Researcher: What is the target, and where does the binder sit?

Modeller: It is a class I SAM-dependent methyltransferase from Bradyrhizobium diazoefficiens, possibly one domain of it. The binder, a nanobody, sits on a site made mostly of strands, where hydrophobic residues lie alongside polar and charged ones.

Researcher: The target sequence is: MTCAGKRKRERSWRIEYRAPADARATGLPAGSIDCAVSVETLEHIPKSDIAAIFKELRRIMRPDGLVLMQIDYGDHFKGFDPSISSFNFLTYSEGDWAPFQSRFQYVNRLRHSEYLQLFREAGFELLSDQPDRRPPEQDILRRLAPCFRGFSEEDLFTLGSLIVGRPADLPGSN

The starting nanobody is: DVQLVESGGGLVQPGGSLRLSCAASESTLSKYSMAWYRQGPGEQRELVAVILQDGELIYADSVKGRFTISRDNAKNMVYLLMSNLRPEDTAVYYCNRLSRRPWGQGTQVTVSS

Predicted structure:
């Protein structure tokens, strides 16, 4: 009843991240916003910058604020070559992947679990997670680059997600 | 792949109302958060309204109080009721699951005097 009530209210967002560099240092007062939305943006941002963005977001977010993030985890080159897997880029070592970043729009290869970890480390807790899980692809697994071998098959073959969270409270006395 | 078909767009005067519909090829949408997006002329596609799996409703500030997202799980439909429409609401409107990429063709909404 009462706990579910906070999950059913209507909200509106005040910040939509469109310019990642600005998002690391917004100039907004601490605790000044109640909703932030990011759509198809974070996958174009280096991991360290994402961490900085989440820390700045934690600073400006009200304690009862809401963060909504839609993230694409797929290989964007599939748009140019439909014959490859949406997970094809998991087969490249970091060294082999690096040249693609200088020729095309930057896309990181962070997996779903890595975004959740960065989010939690910045002081957020997860309210909802809606991952687009896909069947494992044996050809990709067989050719998996070593840097991805620590991830579960489920995490590797997640094509996207909606992540909803809020600032984490300090644990109660009990 | 899931097929999502948007309908209900049209030409309307400022202050008017429209109801957009989203039909899914899958038989059950209750397991997913669903959203409406729009793309105006020369603009990036933007999120407009969200209905989360648990029923929470989230709107862009520009449409809150004027637009209402809803779903009918029995009919496997998602709706966007738009009222008090303004010229800046002119766009192609799309529905989608928040975690998927294939877009439908959308439905055009034009608000013009």
């Amino acid at each position: 009843m009462t706990c579910a009530g906070k999950r059913k209210r209507e909200r509106s967002w005040r910040i939509e991240y469109r310019a990642p560099a600005d998002a690391r240092a917004t100039g907004l007062p601490a605790g000044s916003i109640d909703c932030a939305v990011s759509v198809e943006t974070l996958e174009h941002i280096p991991k360290s910058d994402i961490a900085a963005i989440f820390k700045e977001l934690r600073r400006i977010m009200r304690p009862d604020g809401l963060v909504l993030m839609q993230i694409d985890y797929g290989d964007h080159f599939k748009g140019f070559d439909p014959s490859i897997s949406s997970f094809n880029f998991l087969t490249y070592s970091e060294g082999d992947w690096a040249p693609f970043q200088s020729r095309f729009q930057y896309v990181n290869r962070l997996r779903h679990s890595e975004y959740l970890q960065l989010f939690r480390e910045a002081g957020f807790e997860l309210l909802s997670d809606q991952p687009d899980r896909r069947p494992p692809e044996q050809d990709i697994l067989r050719r998996l680059a070593p840097c991805f071998r620590g991830f579960s098959e489920e995490d590797l073959f997640t094509l996207g997600s909606l992540i909803v969270g809020r600032p984490a409270d300090l644990p109660g006395s009990n | 792949d899931v097929q999502l078909v948007e309908s209900g767009g049209g030409l309307v005067q400022p202050g008017g109302s429209l109801r957009l519909s989203c039909a899914a090829s899958e038989s059950t949408l209750s397991k997913y958060s669903m959203a409406w997006y729009r793309q105006g002329p020369g603009e990036q596609r933007e999120l407009v309204a969200v209905i989360l799996q648990d029923g929470e409703l989230i709107y862009a500030d520009s449409v809150k109080g004027r637009f209402t997202i809803s779903r009918d799980n029995a009919k496997n439909m998602v709706y966007l009721l738009m009222s008090n429409l303004r010229p800046e609401d002119t766009a192609v409107y799309y529905c989608n699951r928040l975690s998927r990429r294939p877009w439908g063709q959308g439905t055009q909404v034009t608000v013009s005097s």

How do they meet?

Modeller: Every structure and binding verdict here is a computed prediction, not a measurement. Numbering is sequential along each chain, with no antibody scheme. The binder's CDR2 runs along target residues E10 to W13, and framework L47 rests on target W13 and V39. CDR1 reaches target Q130, while CDR3 meets target D72, S161 and L162.

Researcher: The first round mutates the binder with L52→Y and Y59→H. Is that beneficial, detrimental or neutral?

Modeller: Detrimental, by prediction. In the starting CDR2, L52 touches target V164, while Y59 lies against target E10 and pairs its backbone with R11 and W13. The variant has no reliable pose, so neither mutation can be singled out. The starting design remains the current lead.

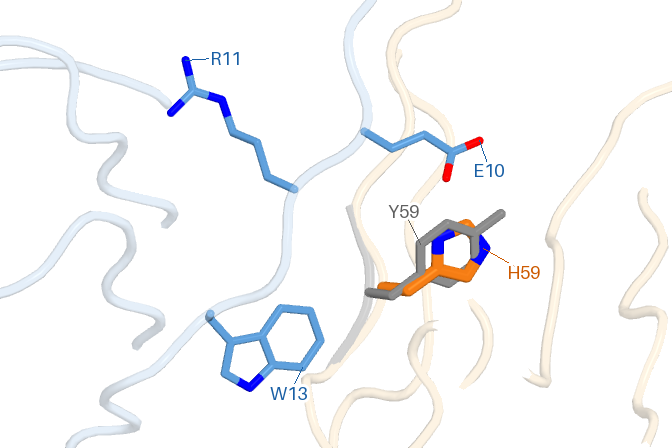
Y59→H is overlaid on the earlier pose near target E10, R11 and W13, with the old side chain gray, the new one orange and target residues blue. The close-ups each come from a single predicted structure, whose polar contacts are dashed; the description keeps to bonds found in a majority of the models.

Researcher: Do K31→D and E56→S weaken the interaction?

Modeller: Yes, they are predicted to weaken it. K31 in CDR1 has no steady partner, but E56 in CDR2 forms a salt bridge with target R11. Serine cannot supply that charge, which may explain the loss, though the mutations come together and the new pose is uncertain. Both are dropped.

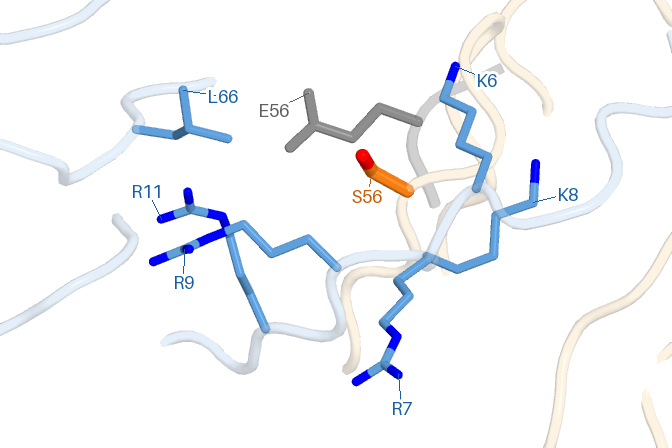
E56→S is shown with target K8, R9, R11 and L66.

Researcher: Imagine the current lead with only L52→V and S99→P. How would its affinity compare?

Modeller: Its predicted affinity is higher. The smaller V52 still reaches target V164. In CDR3, S99 touches only target S161, whereas proline also meets D132 and G160, and binder Y32 gains contact with target Q130. Proline may steady the loop, but the credit belongs to the pair, and both carry forward.

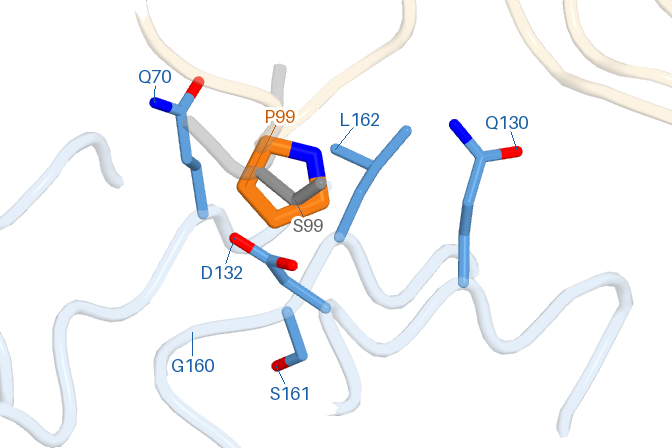
S99→P is shown with target Q130, D132, G160 and S161.

Researcher: Which label fits G55→D with P99→F: beneficial, detrimental or neutral?

Modeller: Strongly detrimental in the prediction. G55 in CDR2 only grazes target K8, while P99 sits against target D132, G160 and S161. An aromatic ring may fit poorly in this version of CDR3, but without a dependable pose the cause stays open. The current lead stands.

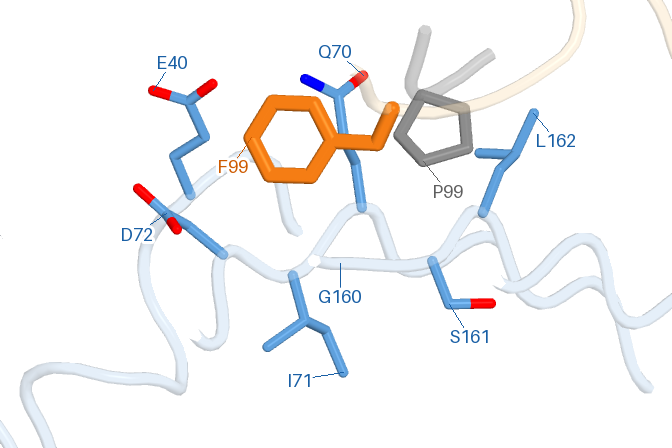
P99→F is shown with target Q70, D72, G160 and S161.

Researcher: Does P99→R alone weaken the interaction?

Modeller: Yes, predicted binding is much weaker, so proline stays. Arginine could in principle pair with target D132, but no convincing pose emerges. In this loop, its charge apparently does not make up for losing proline's shape and packing.

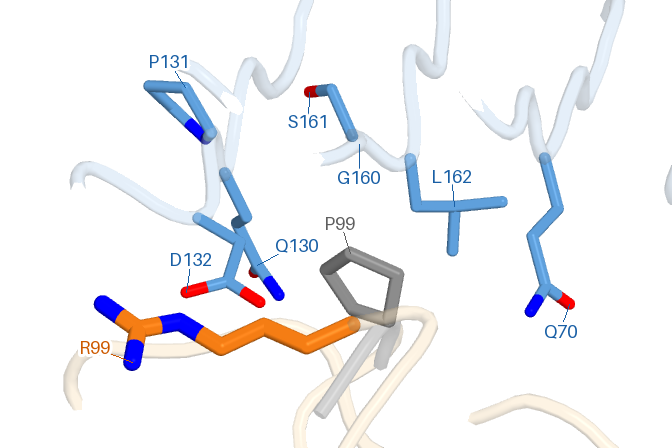
P99→R is shown with target Q130, D132, G160 and S161.

Researcher: Suppose the only difference is P99→D. How would affinity compare?

Modeller: It is predicted to be lower than the current lead's. Aspartate would replace proline's packing with a negative charge near target D132. Repulsion is plausible, although the pose is too uncertain to show it. The mutation is set aside.

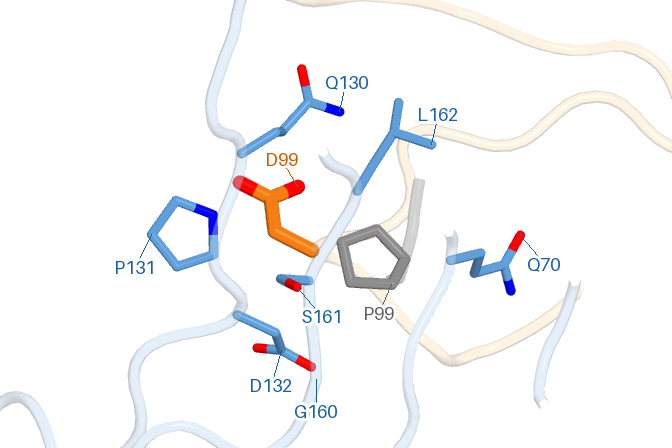
P99→D is overlaid on the earlier pose near target D132, G160 and S161.

Researcher: How would you label L57→R with P99→K?

Modeller: Strongly detrimental, as modelled. L57 in CDR2 rests on target E10 and makes backbone hydrogen bonds with R9 and R11. Those bonds need no particular side chain, but the variant cannot be placed reliably, so their fate is unknown. Losing P99's packing may contribute, and neither mutation is kept.

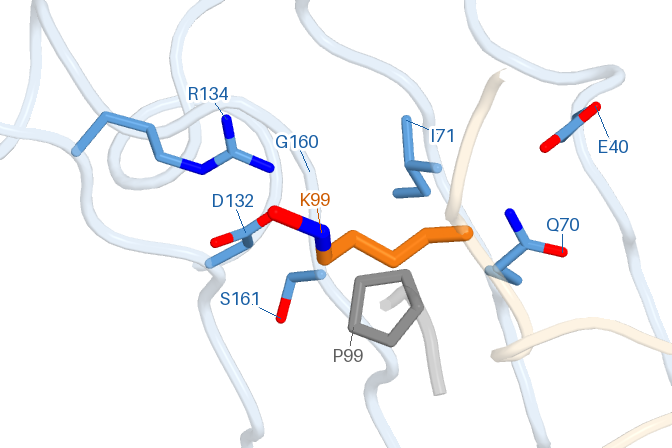
P99→K is shown with target E40, D132, G160 and S161.

Researcher: Does L98→D loosen the interaction?

Modeller: Yes, it is predicted to. L98 in CDR3 contacts target L162 and makes a backbone hydrogen bond to Q130, whereas aspartate only brushes target Q130 and P131. Binder S33, L47 and R97 gain contacts, but P99 loses target D132 and G160, and R101 loses a salt bridge to target E40. A charge beside hydrophobic L162 may be costly. The current lead is unchanged.

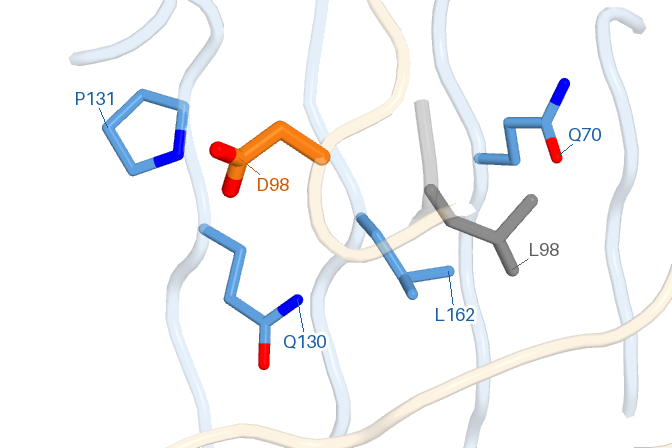
L98→D is shown with target Q70, Q130, P131 and L162.

Researcher: Picture the current lead with L57→Y and P99→R. Where would its affinity fall?

Modeller: Far lower, according to the prediction. The mutations replace the side chain lying on target E10 and the proline against target D132, G160 and S161. No trustworthy pose shows what takes over. P99→R alone already does badly in this background, so tyrosine's effect is unclear. Both are discarded.

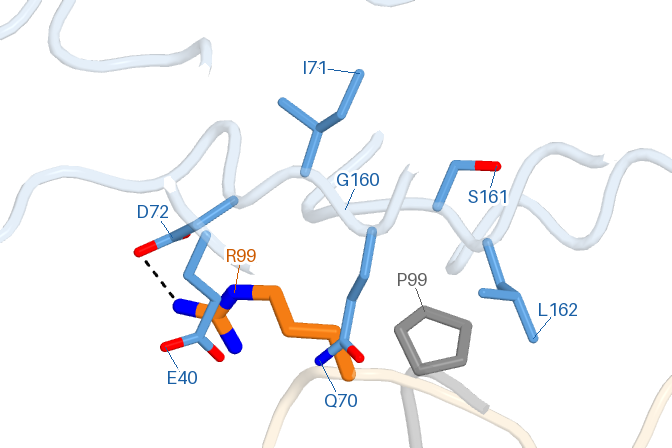
P99→R is shown with target E40, D72, G160 and S161.

Researcher: Is L98→G beneficial, detrimental or neutral?

Modeller: Strongly beneficial in the prediction, and it joins the current lead. Glycine gives up leucine's bond to target Q130 and only skims L162. Meanwhile, binder S33 gains a hydrogen bond to target S128, and framework Y37 and L47 settle against target Q70 and L68, respectively. P99 and R101 lose the same contacts as with aspartate.

Since aspartate shares some of the gains too, contacts only partly explain the difference. Glycine may let the binder seat better by removing bulk without adding charge.

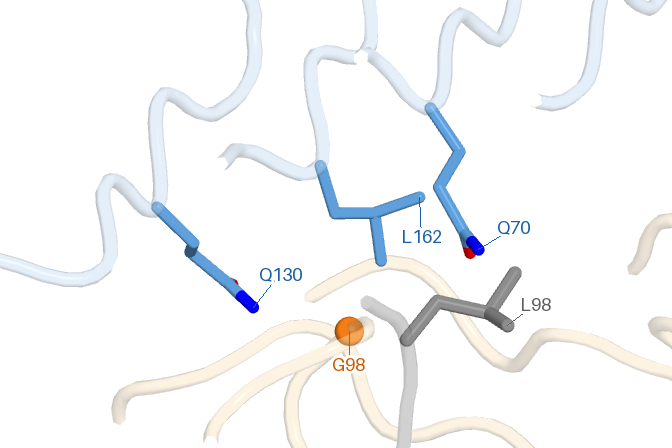
L98→G is shown with target Q70, Q130 and L162.

Researcher: Do S33→T and Y59→G weaken the interaction?

Modeller: Yes, predicted binding drops sharply, and the pose changes. T33 in CDR1 keeps serine's bonds to target S128 and Q130 and adds contact with L162. Y59 has no steady partner in the current lead, and G59 only grazes target C35 and L66. These contacts do not explain the drop, though glycine might loosen CDR2. Neither mutation stays.

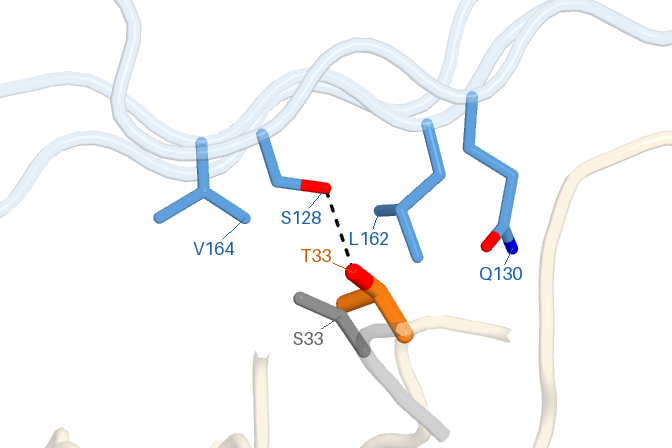
S33→T is shown with target S128, Q130, L162 and V164.

Researcher: Imagine changing only R100→K. How would affinity compare?

Modeller: Predicted affinity is roughly unchanged. R100 in CDR3 forms a salt bridge with target D132. Lysine bridges to target D72 instead, touches D132 and L159, and makes a backbone hydrogen bond to R134, while binder P99 loses target S161. Trading one acidic partner for another seems to balance out, and R100 remains.

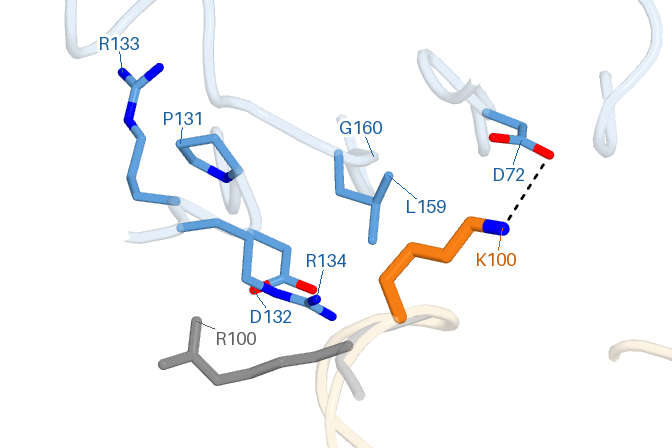
R100→K is shown with target D72, D132, R134 and L159.

Researcher: What label goes to P99→R with R101→G?

Modeller: Beneficial, by prediction, and both enter the current lead. P99's contacts with target Q70 and S161 give way to a salt bridge from R99 to target D132, despite the like charge of target R134 nearby. G101 keeps the backbone bond to R134 but gives up target D132 and L159. Binder R100 now forms salt bridges with target E40 and D72.

Arginine at 99 fares badly earlier, with L98 and R101 present. Glycine at 98, 101 or both may give it room, but no variant separates these possibilities.

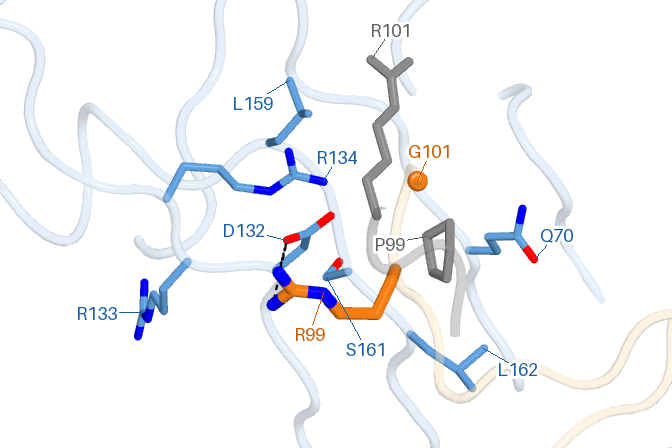
P99→R and R101→G are shown with target D132, R134, L159 and S161.

Researcher: Does G98→P weaken the interaction?

Modeller: Yes, greatly in the prediction, so glycine stays. Where glycine makes only glancing contacts, proline meets target L162 and makes a backbone bond to Q130. However, the pose shifts. Binder Q53 gains a hydrogen bond to target S128 as S33 loses its own, L47 leaves target L68, and R97 loses its bond to target Q130. A rigid ring here may compromise the wider fit.

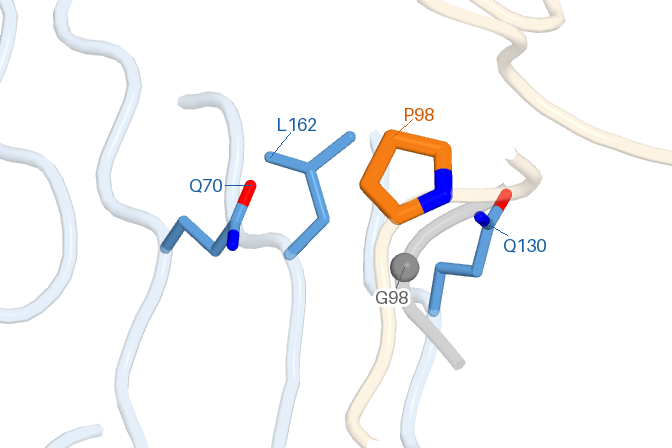
G98→P is shown with target Q70, Q130 and L162.

Researcher: How would a version with Q53→R and R100→K compare?

Modeller: Its expected affinity is comparable. In CDR2, Q53's contact with target S128 gives way to a hydrogen bond from arginine to the backbone of target L127. K100 keeps the salt bridge to target D72 and the backbone bond to D132, but lacks the E40 and G160 contacts. Retaining positive charge may be enough. The current lead holds.

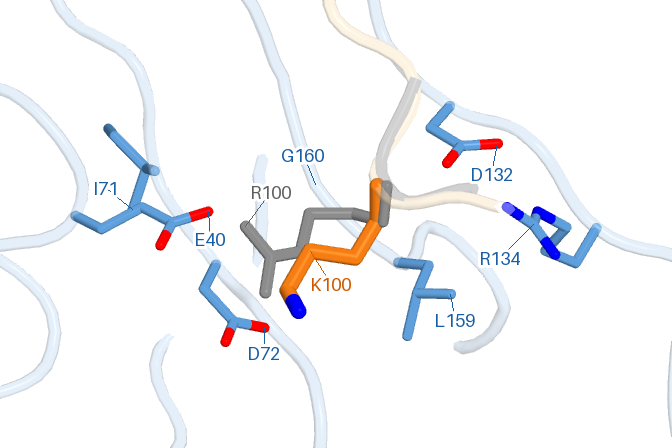
R100→K is shown with target E40, D72, D132 and L159.

Researcher: Which design is best overall?

Modeller: The one carrying L52→V, L98→G, S99→R and R101→G. It is predicted to bind far better than the start, with a confidently modelled interface.

Its sequence is: DVQLVESGGGLVQPGGSLRLSCAASESTLSKYSMAWYRQGPGEQRELVAVIVQDGELIYADSVKGRFTISRDNAKNMVYLLMSNLRPEDTAVYYCNRGRRGPWGQGTQVTVSS

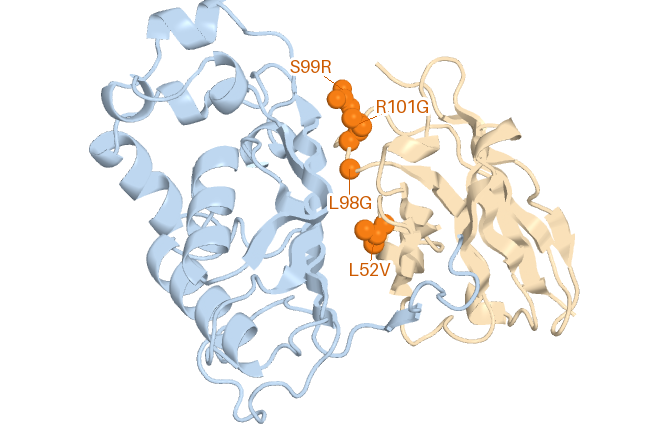
The final complex shows the target in pale blue and the binder in pale orange, with side chains that differ from the start as orange spheres.

Researcher: What does this target want from a binder?

Modeller: The predictions favor hydrophobic side chains at binder positions 47, 50, 52 and 58, covering target W13, V39, L66, L68 and V164. Alongside them, binder L57 and Y59 pair backbones with the target around R11, and acidic E56 meets that arginine's charge. Polar S33 and Y37 on the binder supply hydrogen bonds to target S128, Q130 and Q70.

In CDR3, they favor glycine at 98, the clearest single gain, and arginine or lysine at 100 facing target D72. Arginine at 99 suits target D132 in the loop with glycines at 98 and 101. With L98 and R101 present, proline fares best among the residues tried.

They disfavor leucine, aspartate or proline at 98, and bulky or charged residues at 99 in that earlier loop. Replacing binder E56, L57 or Y59 also warrants caution, although that evidence comes only from paired mutations.